# Design review: a nanobody against UPF0146 protein DRN47_06300

Target, UPF0146 protein DRN47_06300 from the TACK group: MTNSSFYKELALFIFQNFRNAKKIIELGVGFSPQTAIKLRQLLPRIEIIVVDKNPEALKGLDSYGLKAVQDDLFNPKLEIYRSTDLLYSIHPPLELIEPMKNLAERVKALLLIKPLSEDAYFYGFYKWKQVKLSPCTLYLWRNE

Starting nanobody, numbered sequentially along the chain: EVQLVESGGGLVQAGGSLRLSCVASGIILSESVNAWYRQPPGNERDWVATIYEDVTLYADSVKGRFTVSRDNAKNTLYLQMNSLEPEDTATYYCWDYKDDIWGQGTLVTVSS

Co-folded model of the target and the binder:
Amino acid sequence: MTNSSFYKELALFIFQNFRNAKKIIELGVGFSPQTAIKLRQLLPRIEIIVVDKNPEALKGLDSYGLKAVQDDLFNPKLEIYRSTDLLYSIHPPLELIEPMKNLAERVKALLLIKPLSEDAYFYGFYKWKQVKLSPCTLYLWRNE
Amino acid sequence: EVQLVESGGGLVQAGGSLRLSCVASGIILSESVNAWYRQPPGNERDWVATIYEDVTLYADSVKGRFTVSRDNAKNTLYLQMNSLEPEDTATYYCWDYKDDIWGQGTLVTVSS
């Protein structure tokens, strides 16, 4: 699956499963905002925020109808994330996965992660729900 | 060739109705998300309505007045527009998500 095809399929998956969401945030958008851009097309009414610590990654994204916010996920500003229905992250650094999980728990949001292949093994994702988006596996964290 | 062709636009007085059609060829609408957008004169393209399987979504400005539907046997997307207002004046475009294509548009003019 090409990167372009994956971003389109992920956006469609989010639309299909979270179309009633009022607020969705991509954590660690980096230089790959394609999922958020496509999701904006599918869900024009909702608040979509993209977050990265690197301000260069955020330049120009507001022109796509996205709110681009700089934040450090090791020390997140919680007001950004309050009332979020879904947090998602694509290929986050391994060390940010547990901070992202803690953030999701604090604000009572769902968290969906597409890890790098090696990181799925190292982090383990114990008690996360596996979600197939063939050929990839995603991991969903739901607060209990 | 993959193509979306809108029709049904025209001049109508306020309070009137129009039905827009969008005929697809080279793609199957029922396998995708489809939407109507509109571009008022001198303005950006605004979302109007979306249909996916049996789910429909509407912009607040048209909810209750417009109805999006799809005839899968005819591979055609429809927009029924009732209680038209001058602010509905725009070129209306259909859109297909799967192939990311737009039609050429059909002009709707609502006079007072």

All structures and outcomes here are computed predictions, not measurements.

## 1. Leu57 to Ser and Tyr97 to Pro

The binder's Leu57, in CDR2, grazes target Phe15. Its Tyr97, in CDR3, hydrogen-bonds to the backbone of target Lys8 and packs against Lys8, Lys38 and Leu42.

In prediction, this mutant looks like a large setback, and it has no reliable pose. Proline cannot replace tyrosine's broad ring or hydroxyl, a likely cost, though the serine may contribute.

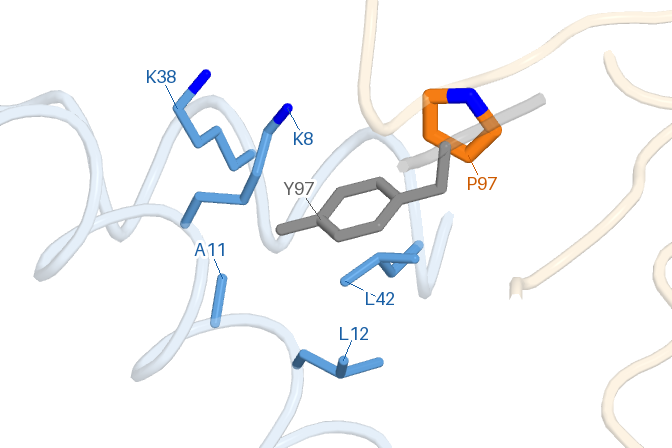
Tyr97 to Pro near target Lys8, Lys38 and Leu42, with the old side chain gray, the new one orange and target residues blue. Dashes in these pictures mark polar contacts in a single prediction; the description keeps to bonds found in a majority of the models.

## 2. Trp95 to Ser

The binder's Trp95, in CDR3, rests against target Gln41.

Judged against the running best, the change weakens predicted binding. The new contacts are uncertain, but serine is probably too small to cover the surface that the indole ring occupies.

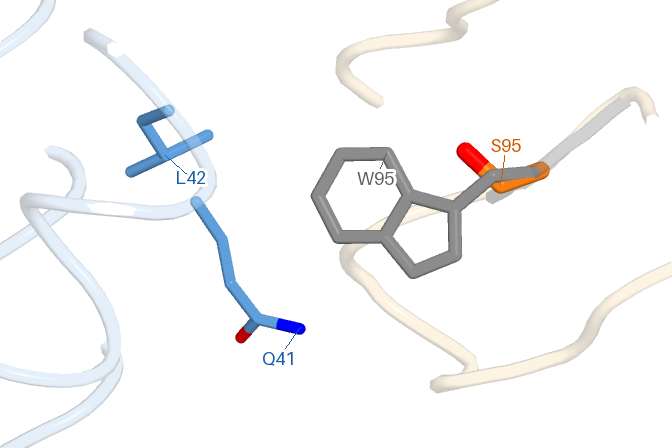
Trp95 to Ser beside target Gln41 and Leu42.

## 3. Trp95 to Glu and Tyr97 to Pro

Two CDR3 aromatics change together: Trp95, which meets target Gln41, and Tyr97, which spans target Lys8, Lys38 and Leu42.

Carrying both changes, the binder is predicted to interact far more weakly than the running best. No dependable pose emerges. Removing both rings plausibly strips away much of the loop's packing.

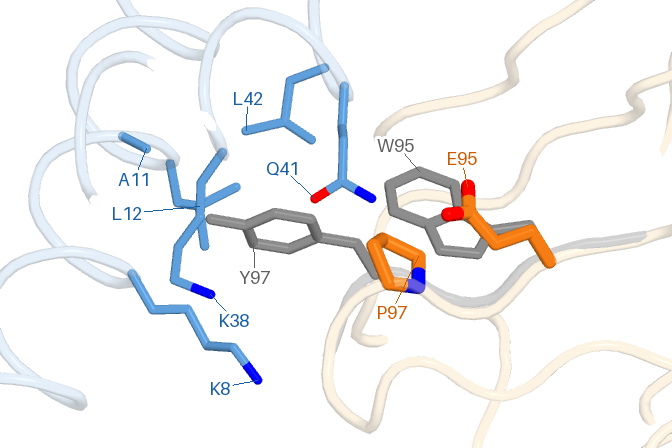
Trp95 to Glu and Tyr97 to Pro with target Lys8, Lys38, Gln41 and Leu42.

## 4. Tyr52 to Met and Tyr97 to Met

In CDR2, Tyr52 lies against target Phe15 and Gln16 and hydrogen-bonds to the latter. Binder Tyr97 likewise combines packing with a hydrogen bond at target Lys8.

This variant is expected to bind far less tightly than the running best, and its placement is uncertain. Methionine is hydrophobic but has neither ring nor hydroxyl, suggesting that greasy bulk is insufficient in at least one position.

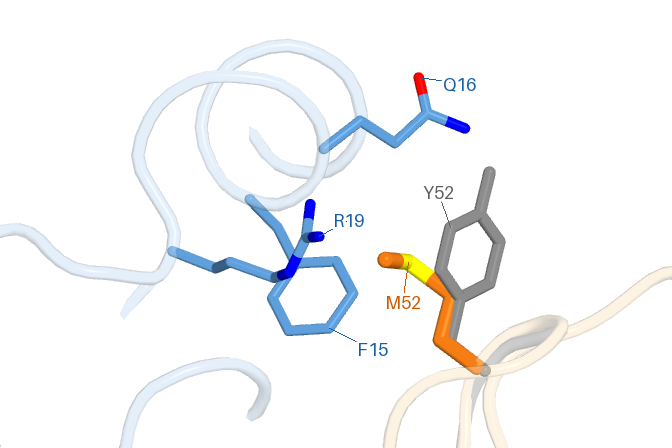
Tyr52 to Met near target Phe15, Gln16 and Arg19.

## 5. Val55 to Glu and Lys98 to Leu

Val55, in CDR2, leans on target Arg19. Lys98, in CDR3, hydrogen-bonds through its backbone to target Lys8.

As modelled, this mutant looks like an improvement, and it becomes the running best. Glu55 forms a salt bridge with target Arg19, while Leu98 keeps the backbone bond and removes a positive charge near target Lys8. Both plausibly suit these basic target residues, but their effects cannot be separated.

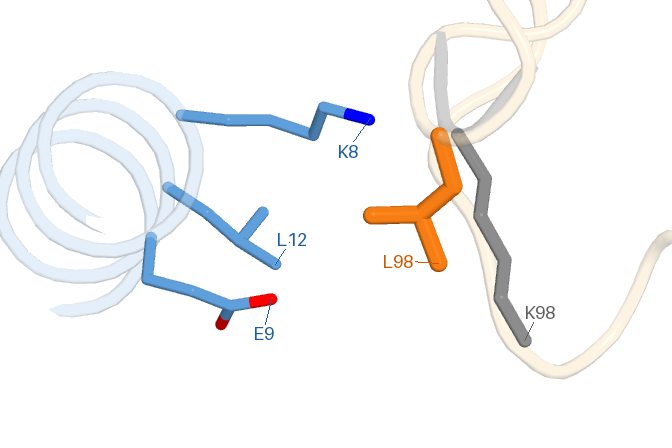
Lys98 to Leu beside target Lys8, Glu9 and Leu12.

## 6. Tyr52 to Gln and Tyr97 to Arg

Polar side chains replace the binder's rings at target Phe15 and Gln16 and at target Lys8, Lys38 and Leu42.

Against the running best, the pair greatly diminishes predicted binding, leaving no trustworthy pose. Both newcomers can hydrogen-bond, but may pack poorly, and arginine would bring positive charge toward two target lysines.

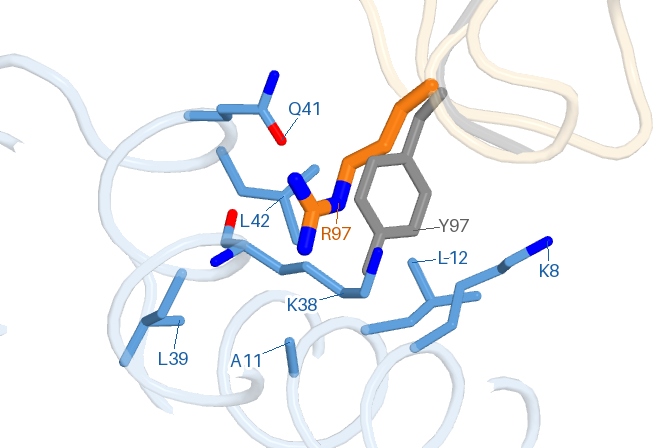
Tyr97 to Arg among target Lys8, Leu12, Lys38 and Leu42.

## 7. Tyr97 to His and Asp100 to Gln

Both changes fall in CDR3, where Tyr97 reaches the backbone of target Lys8 and Asp100 only brushes target Gln41.

With these changes, the modelled interaction is far weaker than that of the running best, and its geometry is unresolved. Histidine is aromatic but shorter and more polar, so it may miss tyrosine's contacts. Losing the aspartate's charge could also matter.

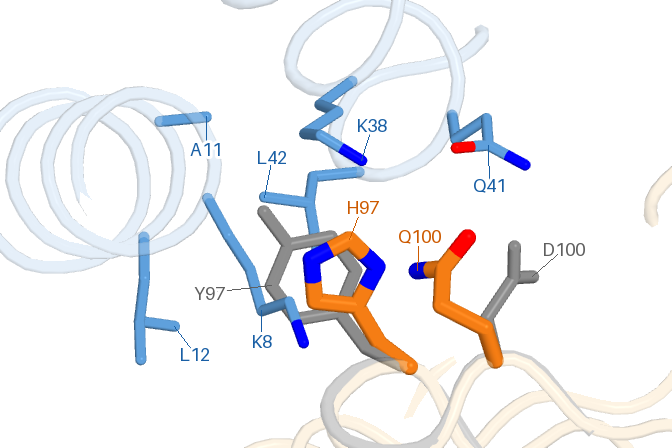
Tyr97 to His and Asp100 to Gln near target Lys8, Lys38, Gln41 and Leu42.

## 8. Ala59 to Leu and Tyr97 to Leu

Ala59, in CDR2, makes glancing contact with target Arg45, while binder Tyr97 sits against target Lys8, Lys38 and Leu42.

The variant is predicted to bind far less tightly than the running best and cannot be placed with confidence. Leucine at 97 lacks the flat ring and hydroxyl, a likely penalty, although added bulk at 59 may share the blame.

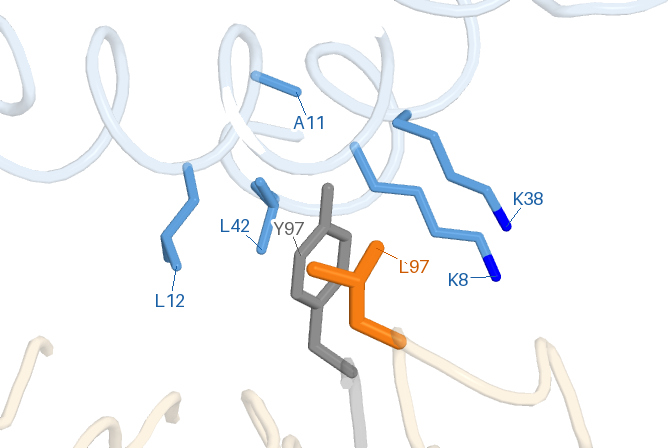
Tyr97 to Leu with target Lys8, Lys38 and Leu42.

## 9. Ile28 to Thr

The binder's Ile28, in CDR1, has no consistent contact with the target.

Honestly, the prediction looks like a wash, and the change is not kept. The smaller, more polar threonine finds no lasting partner either, which probably explains the indifference.

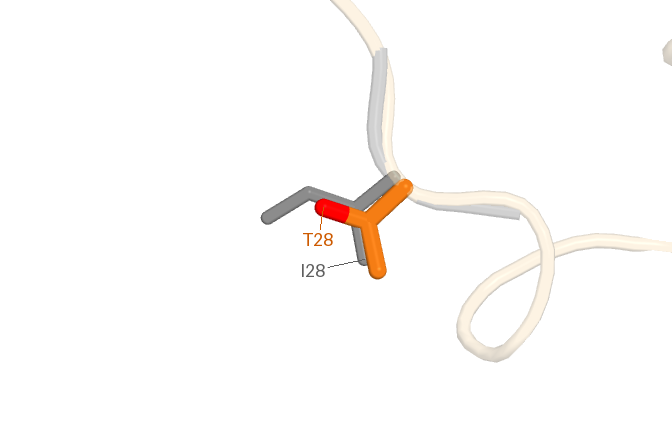
Ile28 to Thr, with no target residue close enough to draw.

## 10. Tyr97 to Arg

Here the binder's Tyr97 changes alone, from its place against target Lys8, Lys38 and Leu42.

Judged against the running best, arginine sharply reduces predicted binding. There is no credible pose to inspect, but this change is evidently sufficient for a large loss. The likely reason is that a flexible, positive side chain cannot reproduce tyrosine's fit among two lysines and a leucine.

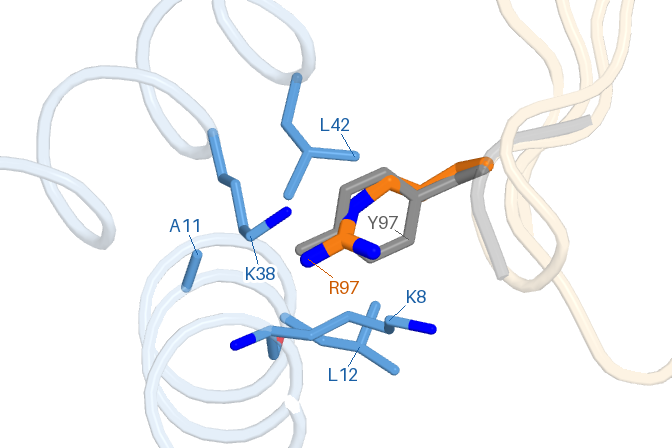
Tyr97 to Arg near target Lys8, Lys38 and Leu42.

## 11. Tyr52 to Leu and Tyr97 to Met

Besides packing, these binder tyrosines hydrogen-bond to target Gln16 and the target Lys8 backbone, respectively.

Carrying the two nonpolar replacements, the binder has a far weaker computed interaction than the running best, with no settled orientation. As in step 4, hydrophobicity seems unable to compensate for the lost rings and hydroxyls.

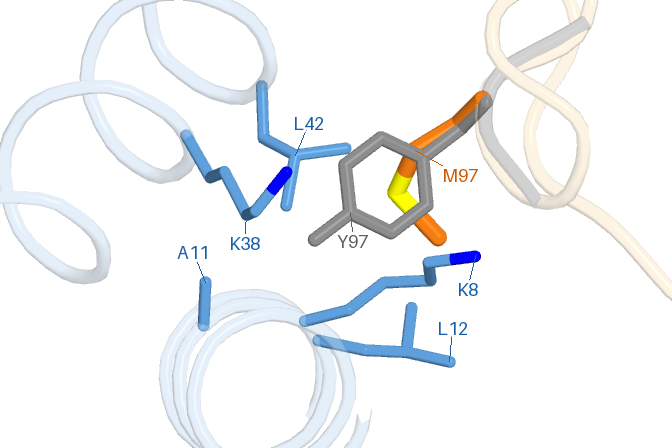
Tyr97 to Met beside target Lys8, Lys38 and Leu42.

## 12. Ala59 to Pro

The binder's Ala59 lies just within reach of target Arg45.

This variant is predicted to bind more tightly than the running best and replaces it. Pro59 still only skims Arg45, but that target residue's salt bridge moves from binder Asp60 to framework Asp46, and binder Leu57 now packs against target Phe15. Proline restricts the backbone, so it may help by positioning its neighbours.

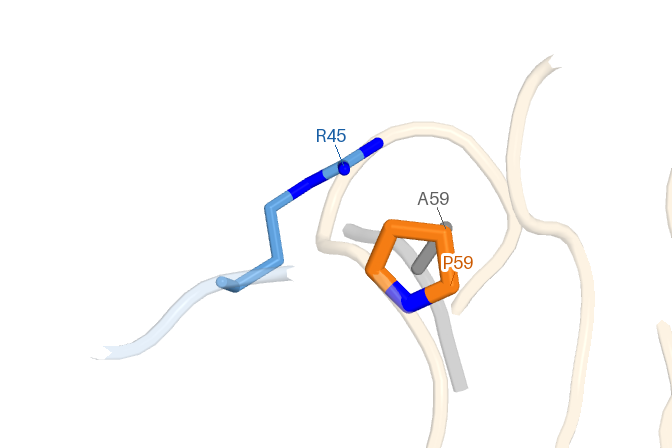
Ala59 to Pro beside target Arg45.

## 13. Tyr52 to Ala and Tyr97 to Asp

Binder Tyr52 still engages target Phe15 and Gln16. Binder Tyr97 now touches target Leu12 as well as Lys8, Lys38 and Leu42.

The modelled mutant looks much worse than the running best and yields no reliable contacts. Alanine probably leaves a gap, while aspartate, despite complementing the lysines' charge, seems too short and polar to pack against the leucines.

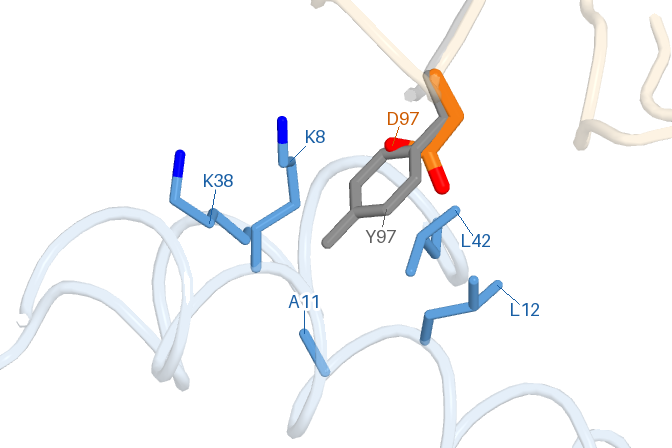
Tyr97 to Asp among target Lys8, Leu12, Lys38 and Leu42.

## 14. Ile28 to Thr

This CDR1 change returns in the binder carrying Pro59, where Ile28 still lacks a stable target contact.

Compared with the running best, it leaves predicted binding about the same and is not retained. Thr28 also makes no persistent contact, consistent with a position outside the interface.

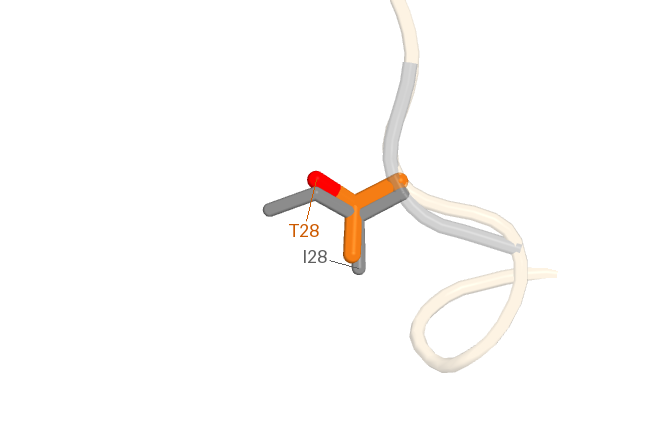
Ile28 to Thr, with no target residue within drawing range.

## 15. Tyr52 to Ile and Trp95 to Phe

Binder Tyr52 covers target Phe15 and Gln16, and binder Trp95 lies on target Gln41 and Leu42.

With both replaced, the expected interaction is far weaker than that of the running best. The pose is uncertain even with Tyr97 intact, so at least one of these aromatics also matters. Isoleucine forfeits the hydrogen bond to target Gln16, and phenylalanine offers less surface than tryptophan; either could be responsible.

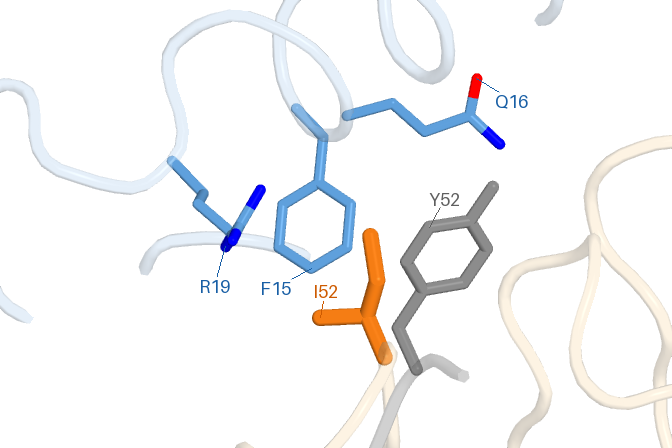
Tyr52 to Ile near target Phe15, Gln16 and Arg19.

## 16. Glu55 to Val and Tyr97 to Asn

Binder Glu55 lies along target Arg19 and pairs with its charge. Binder Tyr97 contacts target Lys8, Leu12, Lys38 and Leu42.

This variant is computed to bind far less tightly than the running best, without a convincing pose. Asparagine can hydrogen-bond but probably lacks tyrosine's reach and surface. Restoring valine also gives up the salt bridge, at an unknown cost.

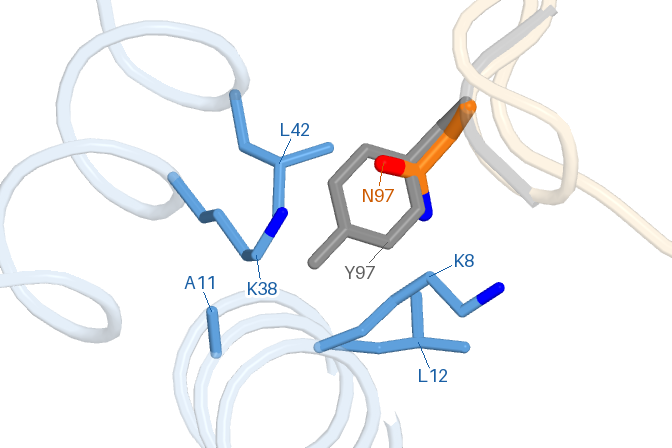
Tyr97 to Asn with target Lys8, Leu12, Lys38 and Leu42.

## 17. Ile28 to Thr and Glu55 to Thr

Binder Ile28 has no regular target partner, whereas binder Glu55 packs and forms a salt bridge with target Arg19.

In prediction, this mutant looks like an improvement, and both changes are kept. Thr55 packs against target Arg19 and hydrogen-bonds to it, Thr28 remains unengaged, and binder Tyr97 loses its packing on target Leu12. Since Ile28 to Thr alone makes little difference in step 14, Thr55 probably supplies the gain. The contacts do not explain why it outdoes a salt bridge.

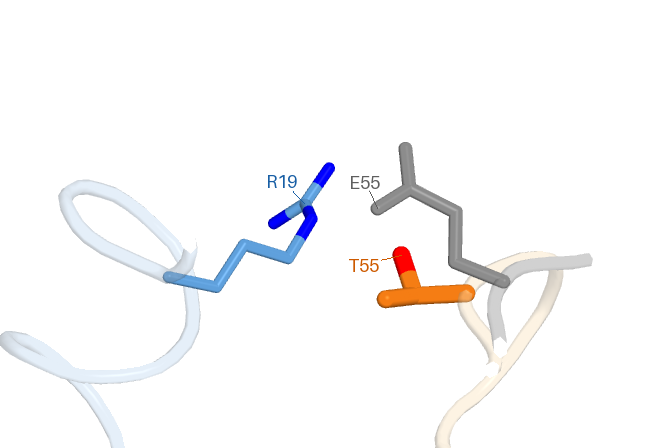
Glu55 to Thr beside target Arg19.

## What this target wants

The best design comes from step 17 and carries Ile28 to Thr, Val55 to Thr, Ala59 to Pro and Lys98 to Leu. Its predicted binding is far better than the start's, with moderate confidence in the modelled interface.

Final nanobody: EVQLVESGGGLVQAGGSLRLSCVASGITLSESVNAWYRQPPGNERDWVATIYEDTTLYPDSVKGRFTVSRDNAKNTLYLQMNSLEPEDTATYYCWDYLDDIWGQGTLVTVSS

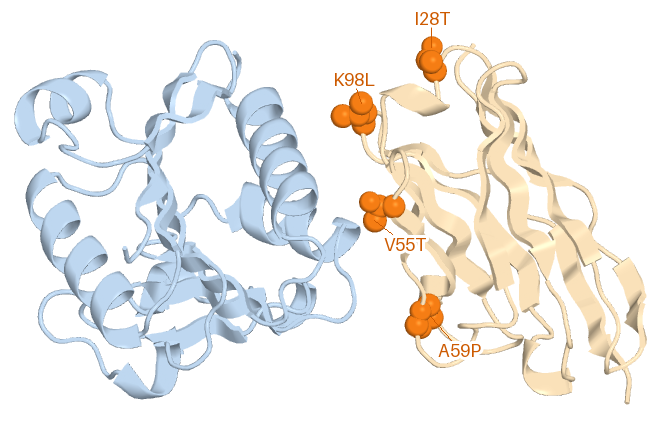
The final complex, with the target pale blue, the binder pale orange and side chains that differ from the start as orange spheres.

The predictions favor keeping three binder aromatics: Tyr97 against target Lys8, Lys38 and Leu42; Trp95 against target Gln41; and Tyr52 against target Phe15 and Gln16. Single changes support the first two, while Tyr52 is only ever changed alongside another aromatic. Binder Val33 on target Phe15 and Leu42, Trp47 on target Pro44 and Arg45, and Asp46 paired with target Arg45 also make contacts but are untested.

Around this core, the predictions favor a small hydrogen-bonding threonine at binder position 55, facing target Arg19, and proline at 59, with Leu57 against target Phe15. Leucine at 98 preserves the backbone bond to target Lys8, though its own benefit is unproven. They argue against shrinking Trp95 and, above all, against trading Tyr97 for a charged, aliphatic or smaller polar side chain: every variant lacking that tyrosine fares far worse.